Substitutions in a minibinder against an Acuticoccus inorganic diphosphatase

The target, an inorganic diphosphatase from Acuticoccus, had this sequence: MIPLDQIPLGDNPPGEINLFVTAPAEGEPLALRIDETSGALTVTHLFQSAMRYPGNCGVVPHTAVEDGMPLQAMMVGTHRLAPGTIVAVRPVGVLYVTGEVEEITLLTVPLSRLTPRYDRVASYTDLPAAELRQIAHFFCHYREVEEHGRPRTSGWGDVSEAHRTLQEAAARARRPADARS

The starting design, a three-helix binder of 66 residues, had this one: MSQVELLLIIWAIKDVLRRGGDPELWEELPKLTKEIFKADPEEQEKILQELLELVRRAARQRKERQ

The site included the target's N-terminal residues M1 to D5, hydrophobic strand residues such as F20, L32 and I34, a loop running through D67, G68, M69 and P70, and the stretch from R172 to R180. All structures here were computed, and every effect on binding is a prediction drawn from them. Each trial altered the binder and was compared with the baseline, the best design up to that point.

The first trial combined I9->L, E35->V and K38->L. I9 had grazed target I34 and L41, E35 had grazed target A177 and R180, and K38 had rested on target D5 while hydrogen bonding to the backbone of A173. The variant was inferior by the score. L9 packed more closely, but L38 could not donate the hydrogen bond, and binder Q3 lost its own bond to target L4. These losses may have outweighed the added packing.

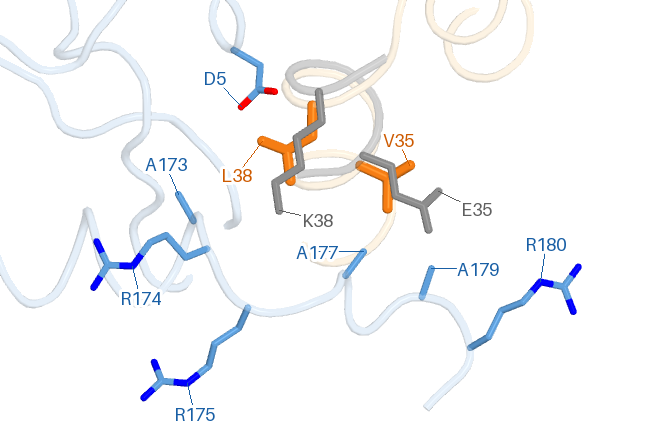
K38->L and E35->V near target D5, A173, A177 and R180, with old side chains in gray, new ones in orange and target residues in blue. In every panel, a dashed line is a polar contact in that particular model; the text goes by what most predictions agree on, which may be fewer bonds.

The second trial made one substitution, P30->V, where the proline in helix 2 lay against target D67. The modelled interaction became much stronger, and this design became the baseline. V30 touched the same aspartate, so the contacts explain little. Proline lacks the backbone NH that a helix uses for hydrogen bonding, and replacing it may have steadied helix 2.

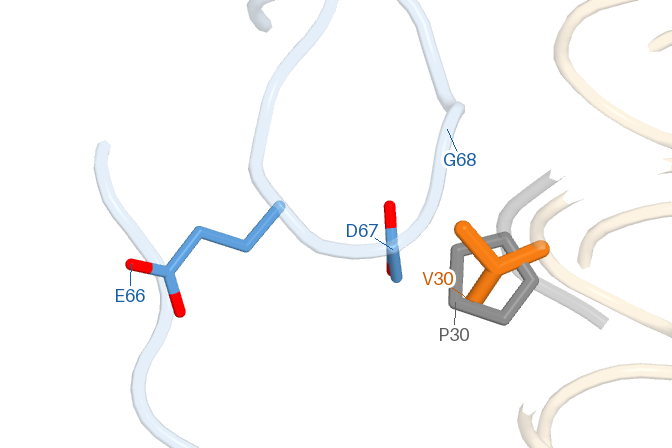
P30->V beside target E66, D67 and G68.

Next came I9->Q, K34->R and P41->L. I9 had only brushed target L41, K34 had lain on target G68, and P41 on target P3. The result was superior by the score, and all three were carried forward. Q9 packed against target I34 and L41, R34 hydrogen bonded to the backbone of target E66, and the new leucine kept the P3 contact. Arginine's reach and multiple donors plausibly suit exposed backbone carbonyls, though the credit could not be divided.

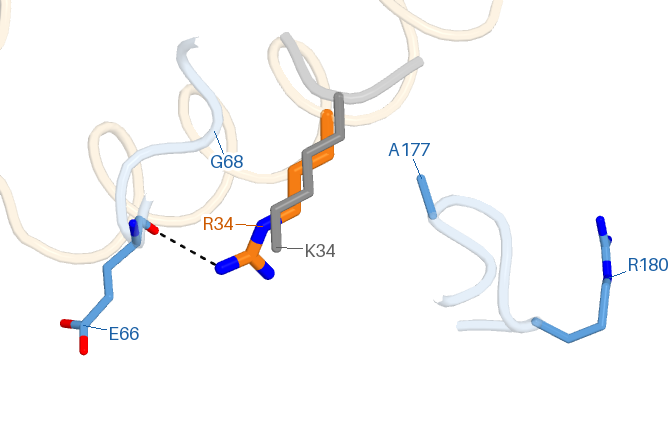
K34->R with target E66, G68, A177 and R180.

The fourth trial tested Q3->W, R34->A and E35->M. Q3 had packed on target P3, L4 and F20 and bonded to the L4 backbone, R34 had bonded to target E66, and E35 had grazed target A177. Predicted binding weakened sharply. W3 packed broadly and bonded to target I2 instead, A34 had no side-chain donor, and M35 found no steady partner. Losing the two original hydrogen bonds was a possible cause.

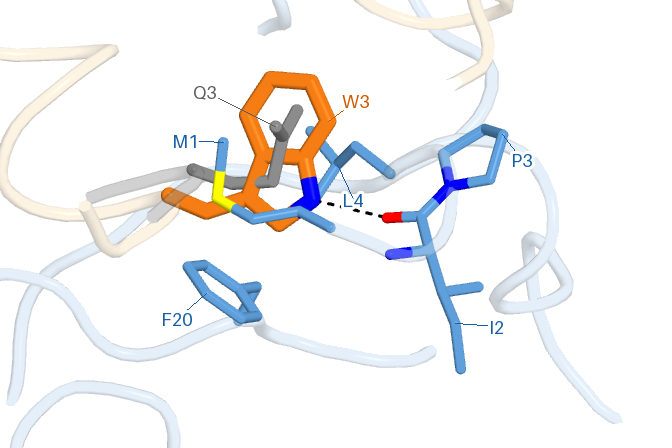
Q3->W among target M1, I2, P3, L4 and F20.

In the fifth trial, S2->R, A12->Q and R18->K replaced residues that touched target M1, I34 and V101, respectively. The score hardly moved, and the baseline stayed. Q12 extended to target L32 and L41, and K18 kept V101, but R2 largely let go of M1. Gains and losses may have cancelled.

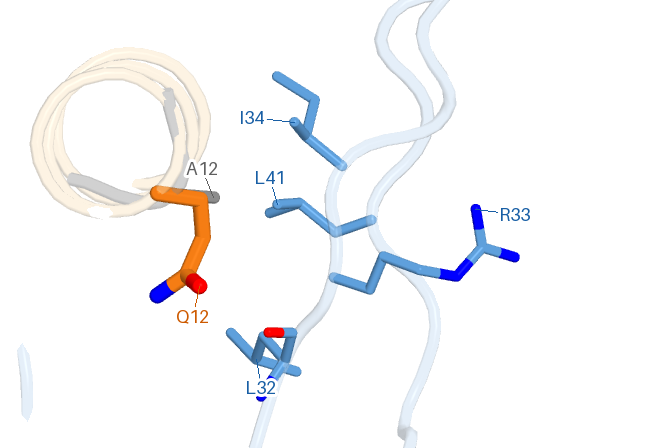
A12->Q beside target L32, R33, I34 and L41.

The sixth trial brought D40->V, L52->F and V55->I. D40 had skimmed target P3, L52 had packed on target I34 and G39, and V55 on target E36. This variant was far inferior by the score. It could not be placed reliably on the target, so its contacts were unknown. Two larger side chains may have crowded helix 3.

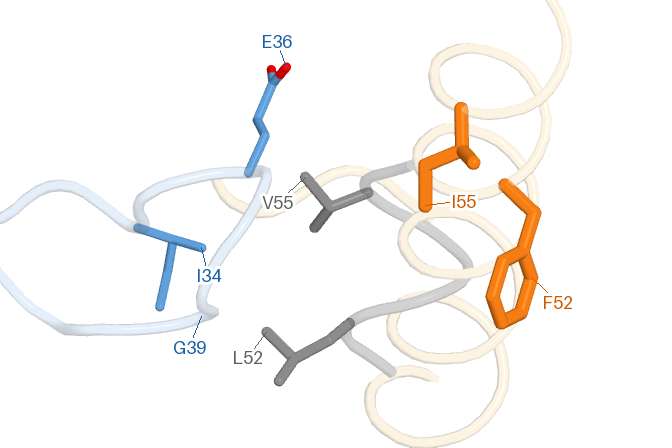
L52->F and V55->I near target I34, E36 and G39, with the variant laid onto the earlier design's pose.

Q3->V, L7->V and V55->K followed. Q3 had bonded to the target L4 backbone, L7 had packed on target F20 and P70, and V55 on target E36. The modelled interaction got much weaker. V3 could not make the hydrogen bond, V7 touched target M69 instead of its former partners, and K55 formed no salt bridge with E36. Valine was perhaps too short to fill leucine's place beside F20.

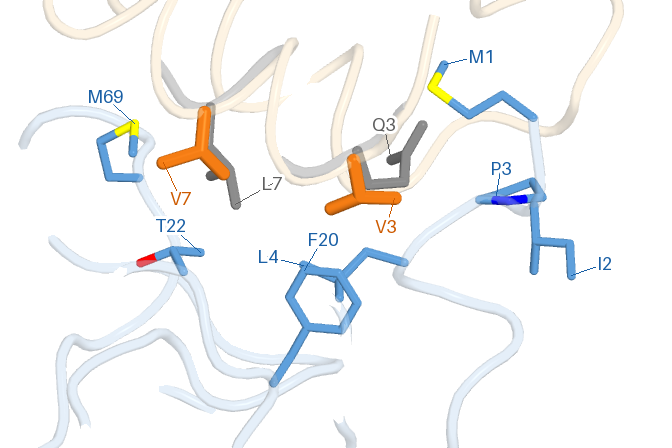
Q3->V and L7->V near target P3, L4, F20 and M69.

The eighth trial isolated L8->V, at a leucine that packed on target L32. The score was essentially unchanged, and the leucine was retained. V8 hardly reached L32, suggesting that this contact contributed little.

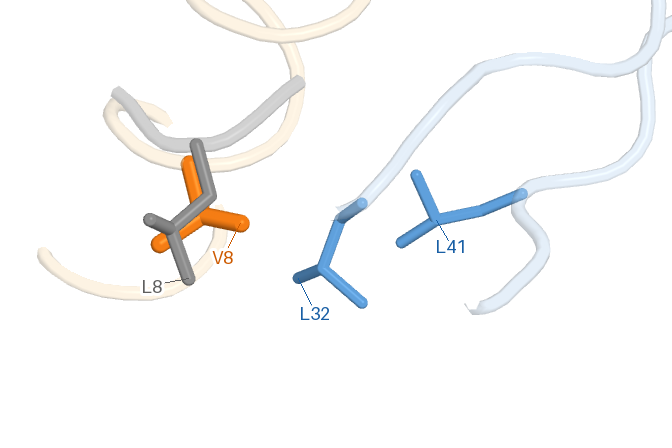
L8->V beside target L32 and L41.

R62->L, also made alone, replaced an arginine that formed a salt bridge with target E36. Predicted binding stayed about level, as did the baseline. L62 had no lasting contact with the target. Exposed salt bridges often add little because water competes for both charges, which may have applied here.

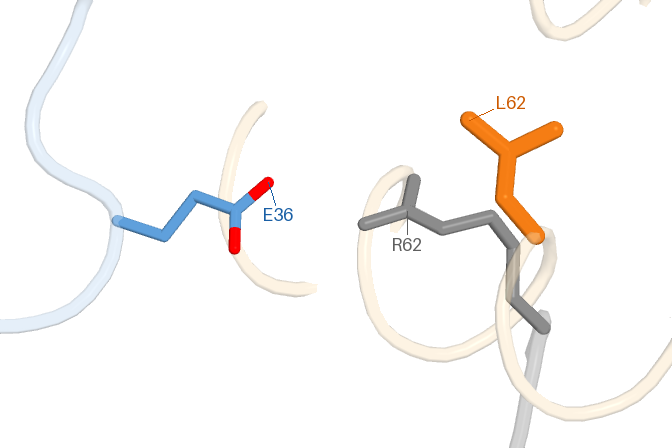
R62->L near target E36.

The tenth trial joined K38->R, D40->P and L41->M. K38 had bonded to the backbone of target A173 and R175, while binder D40 had grazed target P3 and binder L41 had packed on it. By the score this was a tie, and nothing was adopted. R38 kept the R175 bond and leaned on target P176, P40 made no steady contact, and M41 spread over target M1, I2 and P3. Similar chemistry at 38 and 41 probably preserved their roles.

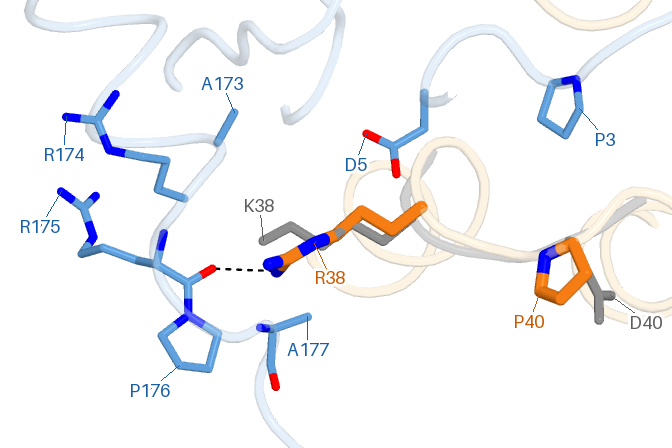
K38->R and D40->P with target P3, A173, R175 and P176.

M1->R then changed the binder's first residue, which had only brushed the target's own M1. There was no appreciable change in the score, so the methionine stayed. R1 was equally peripheral, as might be expected at a loose chain end.

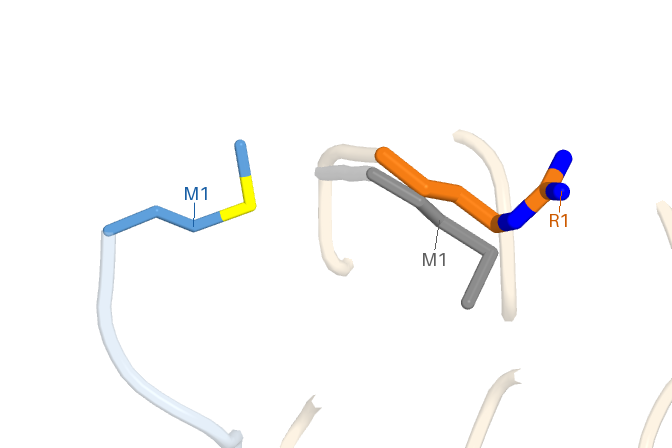
Binder M1->R next to target M1.

The twelfth trial comprised I10->F, K38->R and V55->A. I10 had packed on target M69, K38 had bonded to target A173 and R175, and V55 had rested on target E36. The design proved far inferior by the score. F10 still met M69 and R38 still bonded to R175, but A55 left E36, and binder residues 9, 12 and 52 lost their packing on target I34. Since R38 had been tolerated earlier, the bulkier F10 and smaller A55 were the likelier causes.

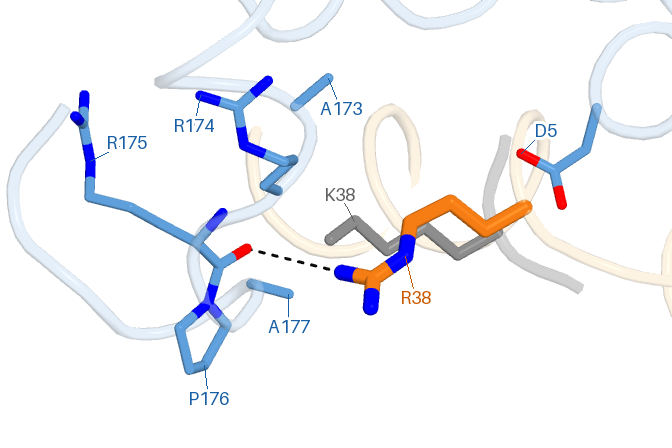
K38->R near target D5, A173, R175 and P176.

In the thirteenth trial, Q9->L, I10->Y and A12->I altered helix 1. Q9 had packed on target I34 and L41, I10 on target M69, and A12 on target I34. The score judged the variant far inferior. No dependable binding arrangement emerged, leaving no contacts to interpret. Added bulk at 10 and 12 might have kept the helix from seating.

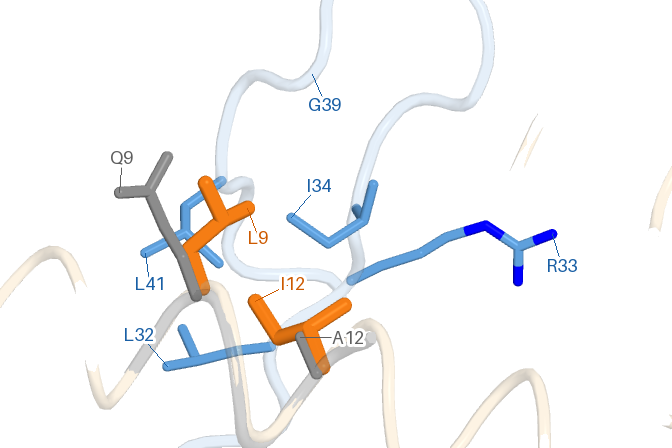
Q9->L and A12->I near target L32, I34 and L41, with the variant laid onto the earlier design's pose.

The fourteenth trial introduced I10->V, W11->R and K14->R. I10 had packed on target M69, W11 had grazed target Q72, and K14 had touched M69 and formed a salt bridge with target D67. The modelled interaction got stronger, and all three entered the baseline. V10 kept M69 and R14 kept the salt bridge, while binder R18 gained another to D67 and binder W26 packed against it. Fuller engagement of this aspartate may have outweighed R11 and R14 lying near the like-charged target R143, but no substitution was tested alone.

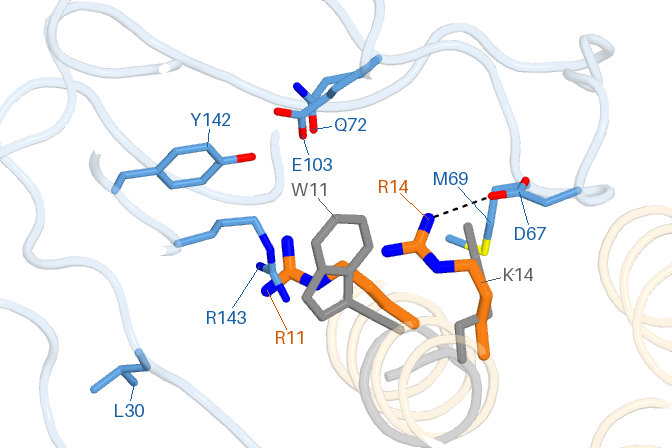
W11->R and K14->R with target D67, M69, Q72 and R143.

Q3->R, T33->S and L41->T came next. Q3 had bonded to target L4 and packed on P3 and F20, T33 had covered target G68 and M69, and binder L41 had lain on target P3. Predicted binding weakened. R3 bonded to target I2 instead, S33 lost M69, and T41 merely brushed target M1. The two smaller side chains probably gave up useful nonpolar contact.

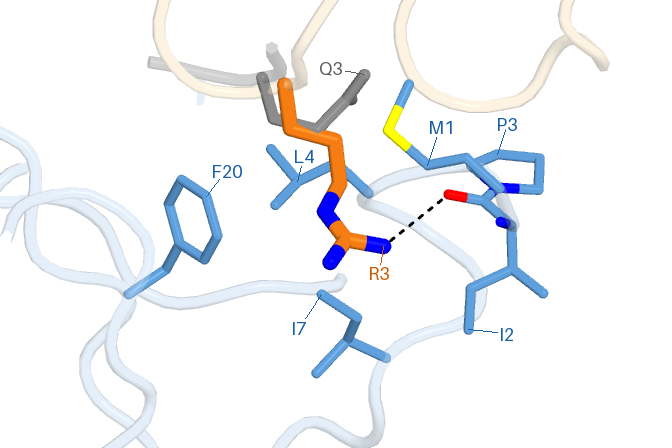
Q3->R among target M1, I2, L4, I7 and F20.

The sixteenth trial made V4->F, D15->N and K38->E. V4 had packed on target F20, T22 and P83, D15 had paired with target R143 close to E146, and K38 had bonded to target A173 and R175. The outcome was inferior by the score. F4 lost F20, N15 traded the salt bridge for a hydrogen bond to E146, and E38 turned to target H62. Binder R18 also lost its bridge to target D67, so several losses could have contributed.

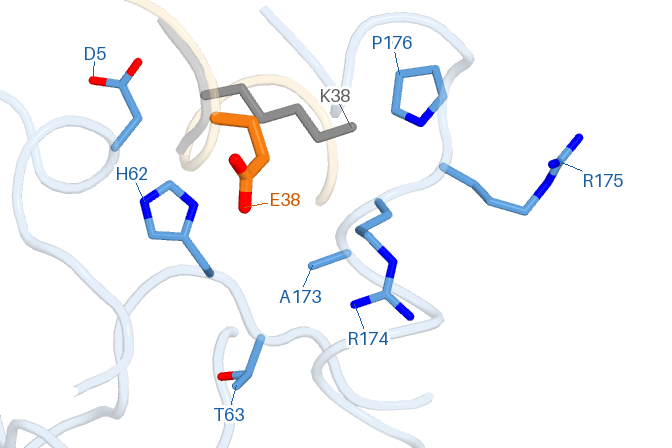
K38->E with target D5, H62, A173 and R175.

L8->W, K38->N and L41->M formed the seventeenth trial. L8 had touched target L32, K38 had bonded to target A173 and R175, and binder L41 had packed on target P3. The score stayed about the same, and the baseline stood. W8 and N38 made only glancing contacts, while M41 covered target M1, I2 and P3. Either the lysine's bonds were dispensable or the methionine made up for them.

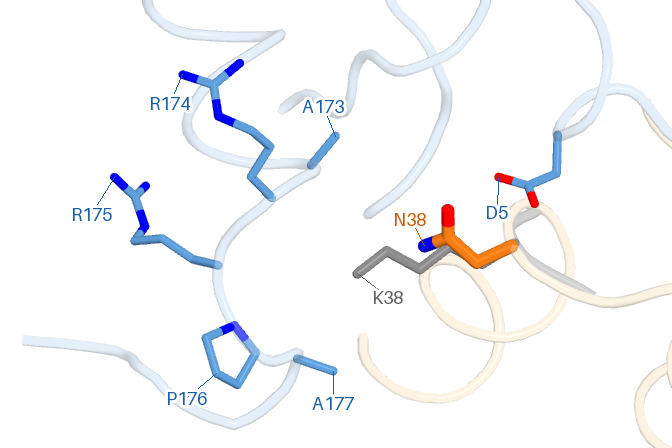
K38->N near target D5, A173 and R175.

The best design came from the fourteenth trial. It carried I9->Q, I10->V, W11->R, K14->R, P30->V, K34->R and P41->L, was far superior to the start by the score, and had a confidently predicted interface.

Its sequence was: MSQVELLLQVRAIRDVLRRGGDPELWEELVKLTREIFKADLEEQEKILQELLELVRRAARQRKERQ

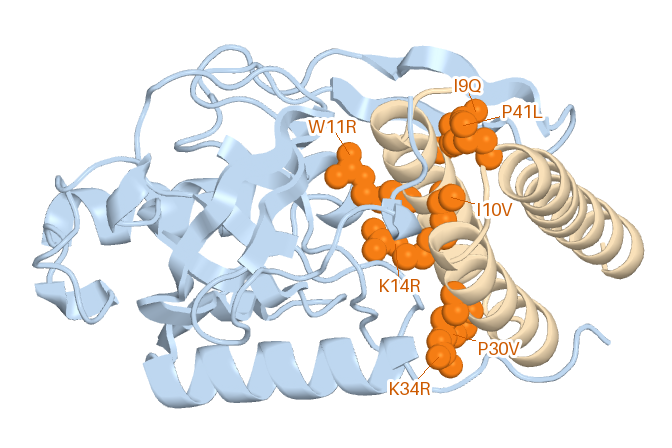
The final complex, with the target in pale blue, the binder in pale orange and the side chains that differ from the start as orange spheres.

The predictions favored a binder that surrounded the target's D67 to P70 loop, with arginines at 14 and 18 for D67 and with V10, T33 and F37 on M69. Valine in place of proline at 30 was the only gain traced to one substitution. Around target L4 and F20, they favored keeping Q3 for its backbone hydrogen bond and V4 and L7 for packing. Position 41 suited leucine or methionine against target P3, and Q9, L52 and V55 lined the strand region around target I34. R34 and K38 supplied donors to the backbone of target R172 to R175 in the final model, although 38 tolerated some change, as did 1, 8 and 62.

The predictions argued against aromatic residues at 10, leucine at 9, alanine at 34, an acid at 38, and the replacements tried for Q3 and V55. Each was tested only alongside other substitutions, so these cautions remained inferences.